Binder variants against a bacterial nitrogenase-associated protein

The binder covered one face of a helix in a bacterial nitrogenase-associated protein, along with the loop leading into it. This surface combined glycines with accessible backbone, two arginines, and a polar stretch ending in a glutamate. All structures and changes in binding came from a computational model that assessed predicted interfaces, and none was measured.

Target sequence: MTAQAAVKTVIFYEKPGCGGNRRQKTLLQEHGIELQVRDLLSTPWTRERLEPFFAGLEKDAMVNAAAPKIKSGEVDVAALSRDELIEKMLAEPLLIKRPLLEVGETRICGFDIPRLNALLEVGMPVPETINSCLKTDKCSSH

Starting binder, a 73-residue minibinder: SYADEEARFDRLLERYHRLVRELRAQGQEGAEERLHRFLMRLLENGDFTEAEFREKSARLEAKLREYERRYGQ

In silico complex, binder last:
Amino acid sequence: MTAQAAVKTVIFYEKPGCGGNRRQKTLLQEHGIELQVRDLLSTPWTRERLEPFFAGLEKDAMVNAAAPKIKSGEVDVAALSRDELIEKMLAEPLLIKRPLLEVGETRICGFDIPRLNALLEVGMPVPETINSCLKTDKCSSH
Amino acid sequence: SYADEEARFDRLLERYHRLVRELRAQGQEGAEERLHRFLMRLLENGDFTEAEFREKSARLEAKLREYERRYGQ
């Protein structure tokens, strides 16, 4: 009981108005996590600041597939190199997969429940159809 | 305005979290689970319009008042 009550804090970059992002924040808060909420779209991203969130990720894990310019075909992710995709994200943050999270020095792209549970030492439920739920961009974008 | 309706909804979410903590303190696990499921259904995917924030605020506030009457101090 004593000295064990350290509160974990997460910096949560969201799209304001997104129901999916609010669901994710609710889950974190219900597990005792404090949130510092940031507006992803108005954050002054630089390549240096943004790129660490994507470490080890392929393009499809970095991108908001529901973004209007992707759905319309105006932005063709398959035709872009990873670096070209990041440059477009700096110009148009709506292309970035949401949420972006900071847990201490760790930077995470997407609401990866198993990884968050491990880092935060909490037990958020993992849906049985994990692949569809781990595509949180669909939950955040529509 | 959109910002006003969004802020109002977010204040209701803070009230929700206070109520969840109170239900836990009372050992009301069934009520807590039902209230959580209500909120998860209310927080649909996609971007909310100003009108949707207003409508969802009305629904959330009504639900919170119901639970506060039944389980509150």
């Amino acid at each position: 009981m004593t000295a064990q009550a350290a509160v974990k804090t997460v910096i949560f970059y969201e799209k304001p108005g997104c129901g999916g992002n609010r669901r994710q924040k609710t889950l974190l808060q219900e597990h005792g996590i404090e949130l510092q909420v940031r507006d992803l779209l108005s954050t002054p991203w630089t390549r240096e600041r943004l790129e660490p969130f994507f470490a080890g990720l392929e393009k499809d894990a970095m991108v908001n597939a529901a973004a209007p310019k992707i759905k319309s075909g105006e932005v063709d992710v398959a035709a872009l190199s990873r670096d070209e995709l990041i440059e477009k994200m700096l110009a148009e943050p709506l292309l970035i997969k949401r949420p972006l999270l900071e847990v201490g020095e760790t930077r995470i792209c997407g609401f990866d429940i198993p990884r968050l549970n491990a880092l935060l030492e909490v037990g958020m439920p993992v849906p049985e159809t994990i692949n569809s739920c781990l595509k949180t961009d669909k939950c955040s974008s529509h | 305005s959109y910002a006003d309706e969004e802020a109002r909804f977010d204040r209701l979410l803070e009230r929700y979290h206070r109520l969840v903590r109170e239900l836990r303190a009372q050992g009301q696990e069934g009520a807590e689970e039902r209230l959580h499921r209500f909120l998860m259904r209310l927080l649909e995917n996609g971007d909310f319009t100003e009108a949707e924030f207003r409508e969802k605020s009305a629904r959330l506030e009504a639900k919170l008042r119901e639970y506060e009457r039944r389980y509150g101090q």

The binder's first two helices lay against target R22, R23, T26, Q29 and E30, while its following loop reached target K15, G17 and G19. Each trial applied one or more swaps to the running best and was compared with it.

Trial 1 made the swap E32Q, and predicted binding was improved. This position in the binder's second helix had no steady target contact as either glutamate or glutamine. The swap removed a negative charge, but the contacts did not explain the gain. E32Q entered the running best.

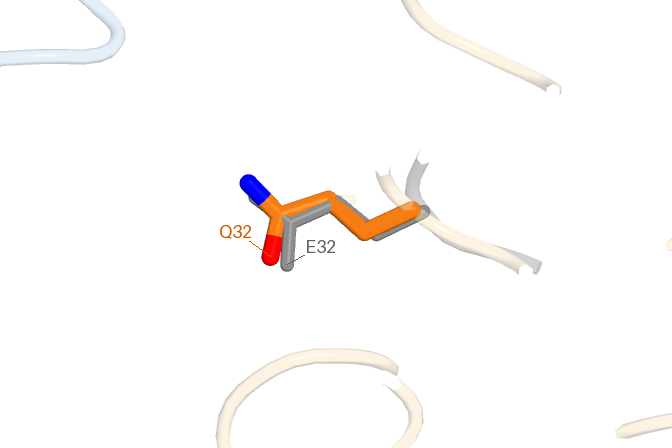
E32Q, with no target residue near enough to draw; close-ups show the old side chain in gray, the new in orange and target residues in blue. These views use one predicted model apiece and draw its polar contacts as dashes; the text follows the consensus of the predictions, so the two can differ.

Trial 2, E6W/D10S/L13M, gave a large predicted loss. In the first helix, binder E6 and D10 had formed salt bridges with target R22, which L13 grazed, and E6 had hydrogen-bonded to the target G17 backbone. The variant could not be placed reliably. Removing both acids may have mattered, but the swaps were not separated.

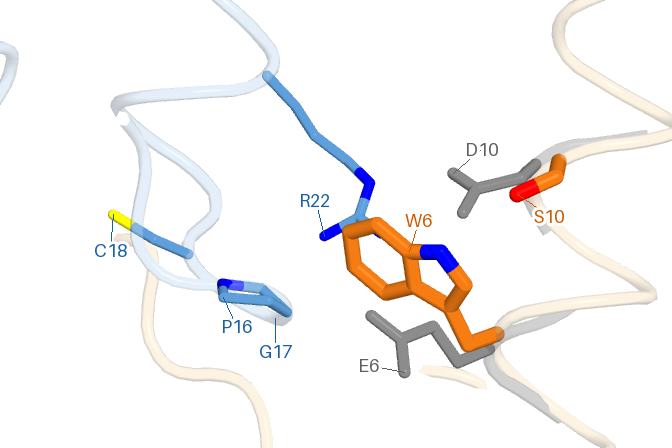
E6W and D10S laid onto the earlier pose, with target P16, G17, C18 and R22.

In trial 3, L43Y was predicted to destabilize the complex greatly. The second-helix leucine had packed against target R22 and R23, with a backbone hydrogen bond to R23. Tyrosine kept the packing and hydrogen-bonded to target T26, but lost the backbone bond. Binder E6, F9 and N45 also lost contacts, suggesting that the larger ring disturbed the surrounding fit.

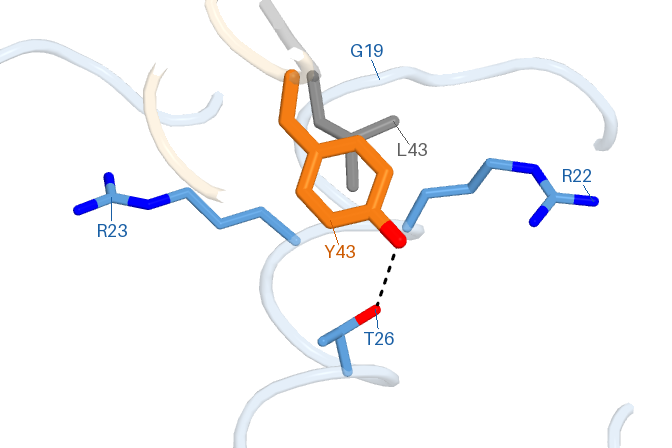
L43Y with target G19, R22, R23 and T26.

Trial 4 introduced D47I, which sharply reduced predicted binding. The aspartate, in the binder's loop, had rested against target K15 and formed a salt bridge with it. The isoleucine variant had no dependable pose. The missing charge or the bulky, branched side chain could have been responsible.

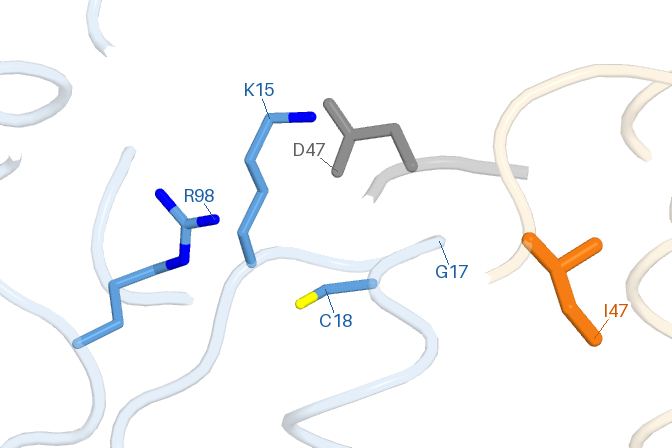
D47I laid onto the earlier pose, with target K15, G17, C18 and R98.

With F53D in trial 5, the binder was predicted to bind much more weakly. The third-helix phenylalanine had packed against target G17 and R22. Aspartate formed a salt bridge with R22 instead, but binder E6 lost its own bridge to that arginine, and binder F48 lost its backbone bond to G17. The new acid may have competed with E6.

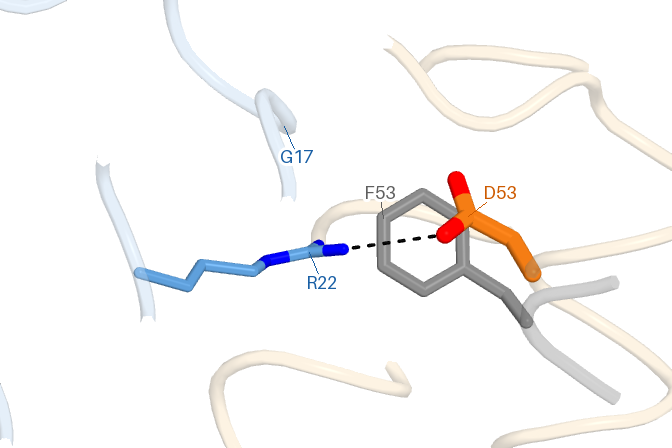
F53D with target G17 and R22.

Trial 6 tested M40Y and produced a predicted loss. From the second helix, methionine had lain across target R23 and T26. Tyrosine packed against R23 and made a backbone hydrogen bond to it, but left T26, while binder N45 lost its bond to R23. A flexible chain probably spanned the two target residues better than a rigid ring.

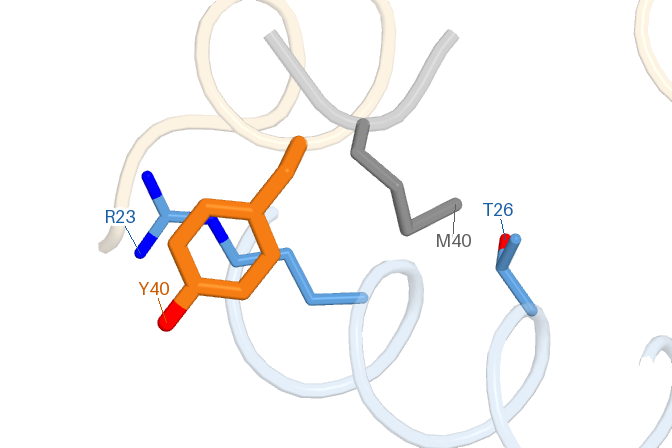
M40Y with target R23 and T26.

The swap in trial 7 was D10N, and predicted binding fell steeply. The binder's salt bridge to target R22 became a neutral hydrogen bond. Because asparagine is nearly the same size as aspartate, the result pointed to the negative charge as the valuable feature here.

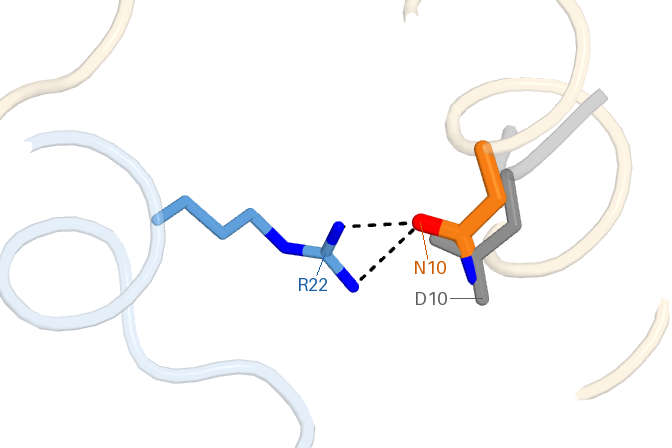
D10N with target R22.

Trial 8 combined E6Q/M40H/N45Y, with a large predicted loss. Binder E6 had engaged target G17 and R22, M40 had covered target R23 and T26, and the loop residue N45 had hydrogen-bonded to R23. No trustworthy pose emerged, and the loss could not be assigned to any one swap.

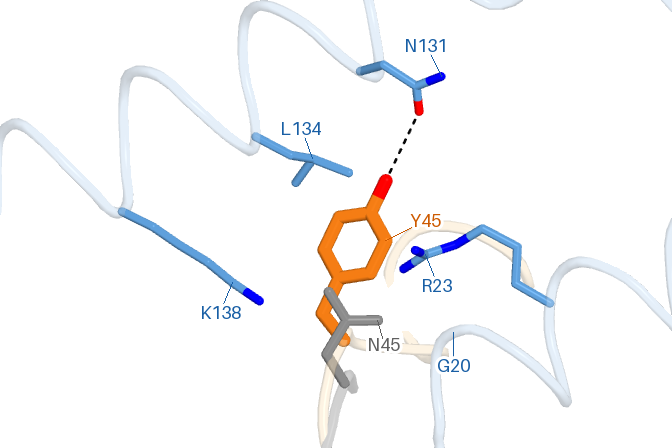
N45Y with target G20, R23, N131, L134 and K138.

In trial 9, M40I/E44M/F48M was predicted to weaken binding greatly. Besides the packing of binder M40, the swaps affected E44, which only brushed target G19, G20 and R23, and F48, which lay against G19 and bonded backbone to backbone with target G17. The variant's placement was uncertain, leaving the cause unresolved.

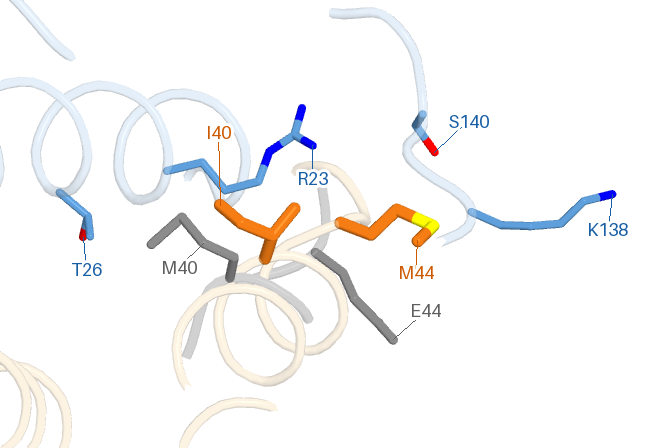
E44M and M40I with target R23, T26, K138 and S140.

Trial 10, H36F, strongly reduced predicted binding. The second-helix histidine had packed against target E30 and hydrogen-bonded to it. Phenylalanine packed against target L27 and E30 but could not supply that bond. Although binder R24 gained a salt bridge to E30, the carboxylate apparently favored a polar neighbor at position 36.

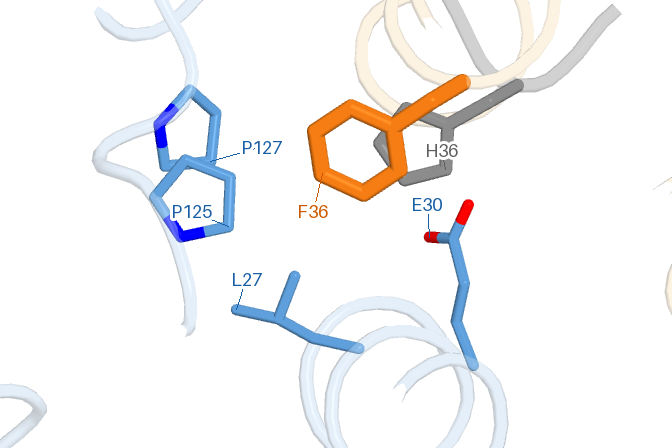
H36F with target L27, E30, P125 and P127.

Y16A followed in trial 11 and was predicted to destabilize the complex severely. The tyrosine in the binder's first helix had both packed against target E30 and hydrogen-bonded to it. With alanine, no pose was convincing. Ring and hydroxyl were removed together, so either or both may have been needed.

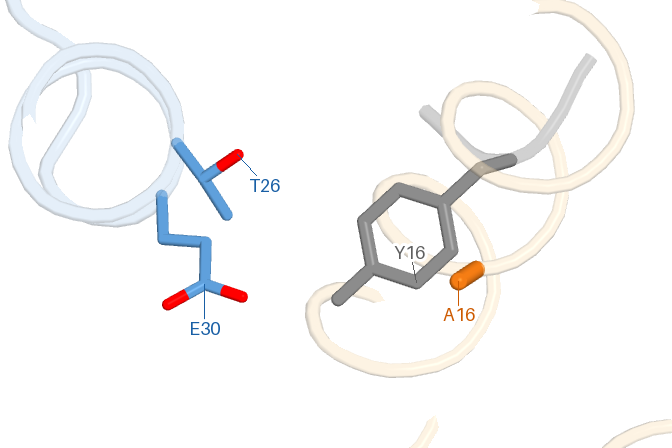
Y16A with target T26 and E30.

Trial 12 applied E6P/H36Q/F53V, and predicted binding was greatly reduced. Binder E6 and F53 had contacted target G17 and R22, and H36 had bonded to target E30. The model found no reliable arrangement. Proline can distort a helix, but both ends of the interface changed at once.

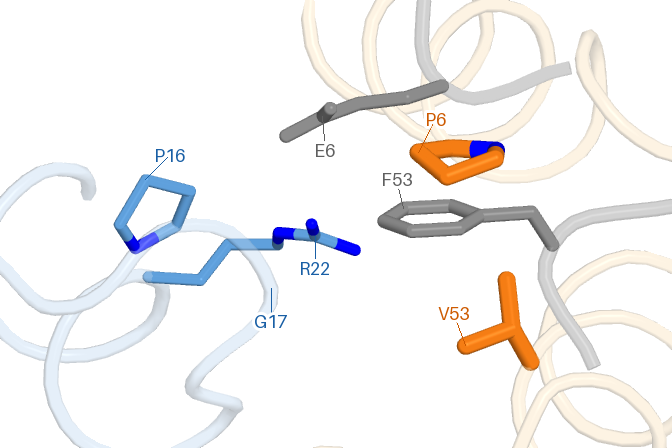
E6P and F53V with target P16, G17 and R22.

A single swap, L43D, gave a large predicted loss in trial 13. Leucine had packed against target R22 and R23, and the aspartate variant lacked a credible pose despite those nearby positive charges. Together with L43Y, this suggested that the position called for a nonpolar side chain of moderate size.

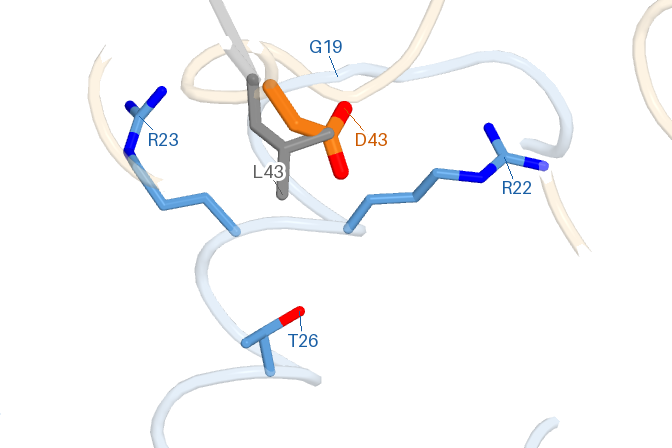
L43D laid onto the earlier pose, with target G19, R22, R23 and T26.

In trial 14, the Y2E/F9L/Y16S variant was predicted to bind far more weakly. In the first helix, binder Y2 had grazed target G17, F9 had packed against target R22, and Y16 had engaged target E30. No pose could be trusted. The result was consistent with Y16A, though the other swaps may have contributed.

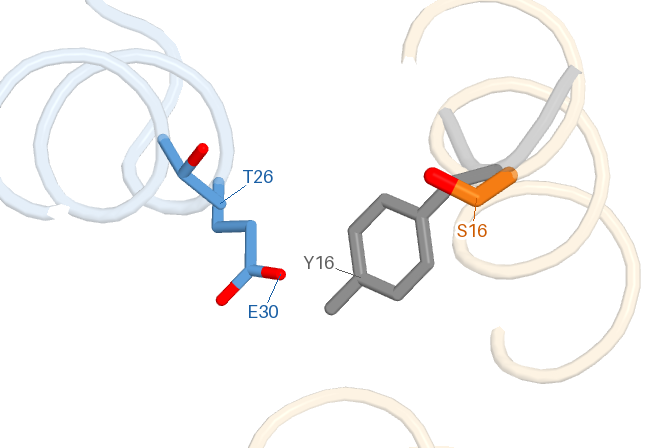
Y16S laid onto the earlier pose, with target T26 and E30.

Trial 15 brought together V20K/R24Q/H36Q, and predicted binding dropped sharply. All three binder positions faced target E30: V20 touched it lightly, R24 hydrogen-bonded to its backbone, and H36 packed against it and bonded to it. The variant had no well-defined pose, so the individual effects remained unknown.

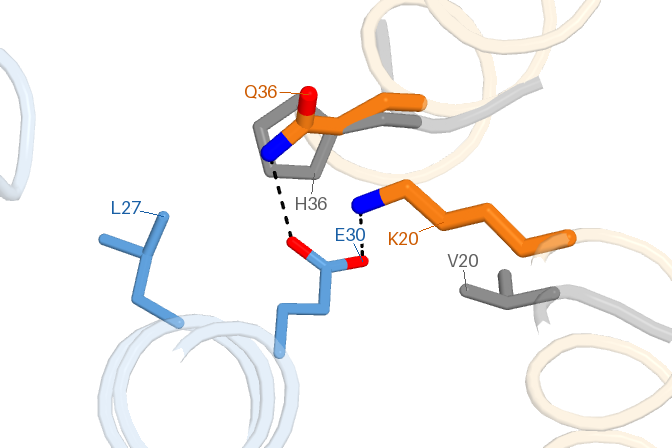
H36Q and V20K with target L27 and E30.

For trial 16 the swap was H17Q, which reduced predicted binding. The first-helix histidine had packed against target T26 and Q29 and hydrogen-bonded to Q29. Glutamine only skimmed these residues and target E30, while binder Y16 gained packing against T26. The flat ring probably combined packing and bonding better than the flexible amide.

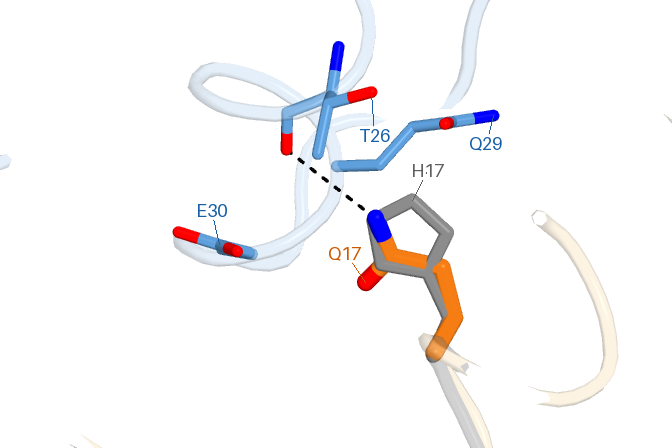
H17Q, with the old binder laid onto the new pose, beside target T26, Q29 and E30.

Trial 17, Y2W/D10R/G46S, was predicted to destabilize the complex greatly. Binder Y2 had scarcely met target G17, D10 had paired with target R22, and the loop residue G46 had bonded backbone to backbone with target G19. The pose became uncertain. Repulsion between binder R10 and target R22 was plausible given D10N, but was not isolated.

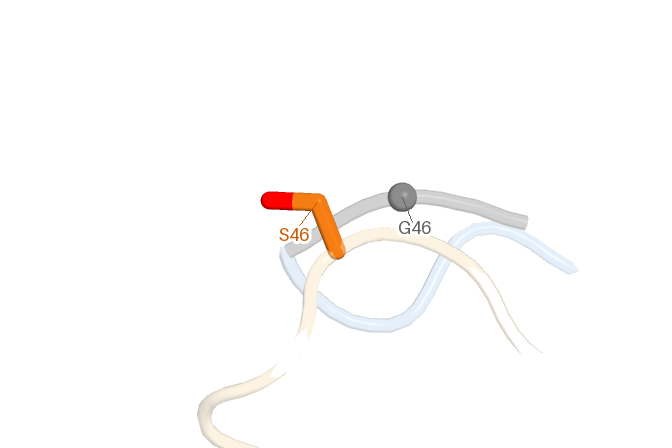
G46S laid onto the earlier pose, with no target residue near enough to draw.

Trial 18 introduced E6V, and predicted binding was improved. Glutamate had hydrogen-bonded to the target G17 backbone and formed a salt bridge with target R22, whereas valine made only glancing contact with R22. The contacts did not explain the gain, although confining a charged group at an interface can cost more than its bonds return. E6V joined E32Q in the running best.

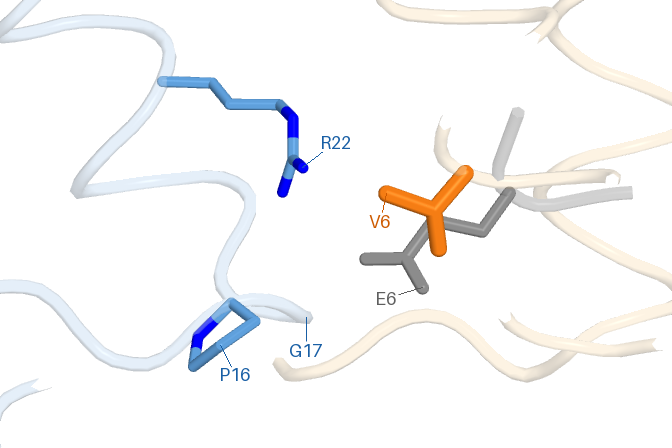
E6V with target P16, G17 and R22.

In trial 19, E22Q/D47A/F53E was predicted to stabilize the complex. Binder position 22, in the first helix, had no steady target contact before or after. Binder A47 gave up the salt bridge to target K15 and just touched target G17, while E53 traded packing against G17 and target R22 for a salt bridge with R22. The pose shifted: binder V6 now packed against target P16 and G17 and made a backbone hydrogen bond to R22. Binder G46 and F48 lost their backbone bonds, and Y16 lost its packing against target E30.

The contrast with F53D might reflect glutamate's longer reach or the absence of a competing acid at binder position 6. The contrast with D47I suggested that the K15 salt bridge was dispensable in this setting. No swap could be credited alone, and all three were kept.

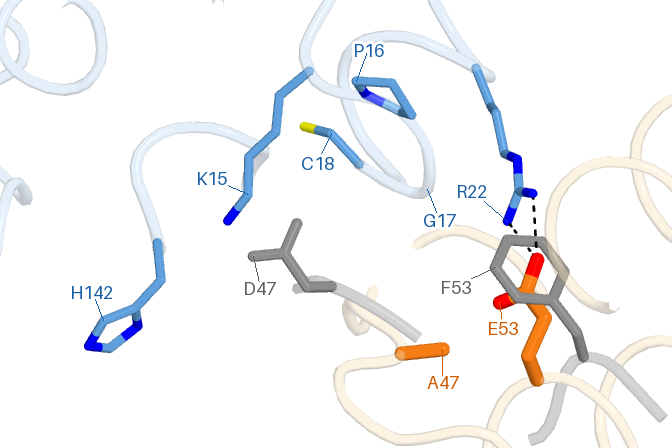
D47A and F53E with target K15, P16, G17, C18, R22 and H142.

The overall best design carried E6V/E22Q/E32Q/D47A/F53E. Its interface was modelled with confidence, and it was predicted to bind much more tightly than the starting binder.

Final sequence: SYADEVARFDRLLERYHRLVRQLRAQGQEGAQERLHRFLMRLLENGAFTEAEEREKSARLEAKLREYERRYGQ

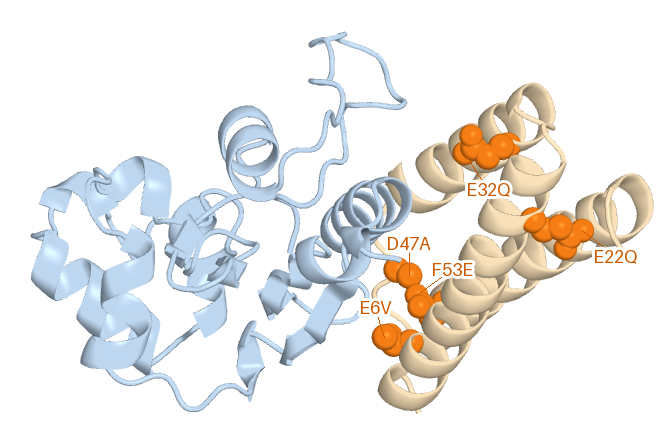
The final complex, with the target in pale blue, the binder in pale orange and side chains that differ from the start as orange spheres.

Overall, the predictions favored surrounding target R22 with both charge and nonpolar packing. Binder D10 supplied a salt bridge, despite lying near the like-charged target E14, and E53 added another in the final pose, while F9, L13 and L43 packed against the arginine. Valine was preferred to glutamate at binder position 6, finally resting on target P16 and G17. Along target R23 and T26, the favored binder residues were leucine at 43 and methionine at 40, with L39 alongside. At target Q29 and E30, the predictions favored rings able to hydrogen-bond, namely binder Y16, H17 and H36, with R24 bonding to the backbone.

The predictions disfavored neutralizing binder D10, placing tyrosine at 40 or 43, charging position 43, and giving up the polar rings at 16, 17 or 36. Isoleucine at binder position 47 and aspartate at 53 also fared poorly, while alanine and glutamate there were supported only in combination, with E22Q added and V6 already present.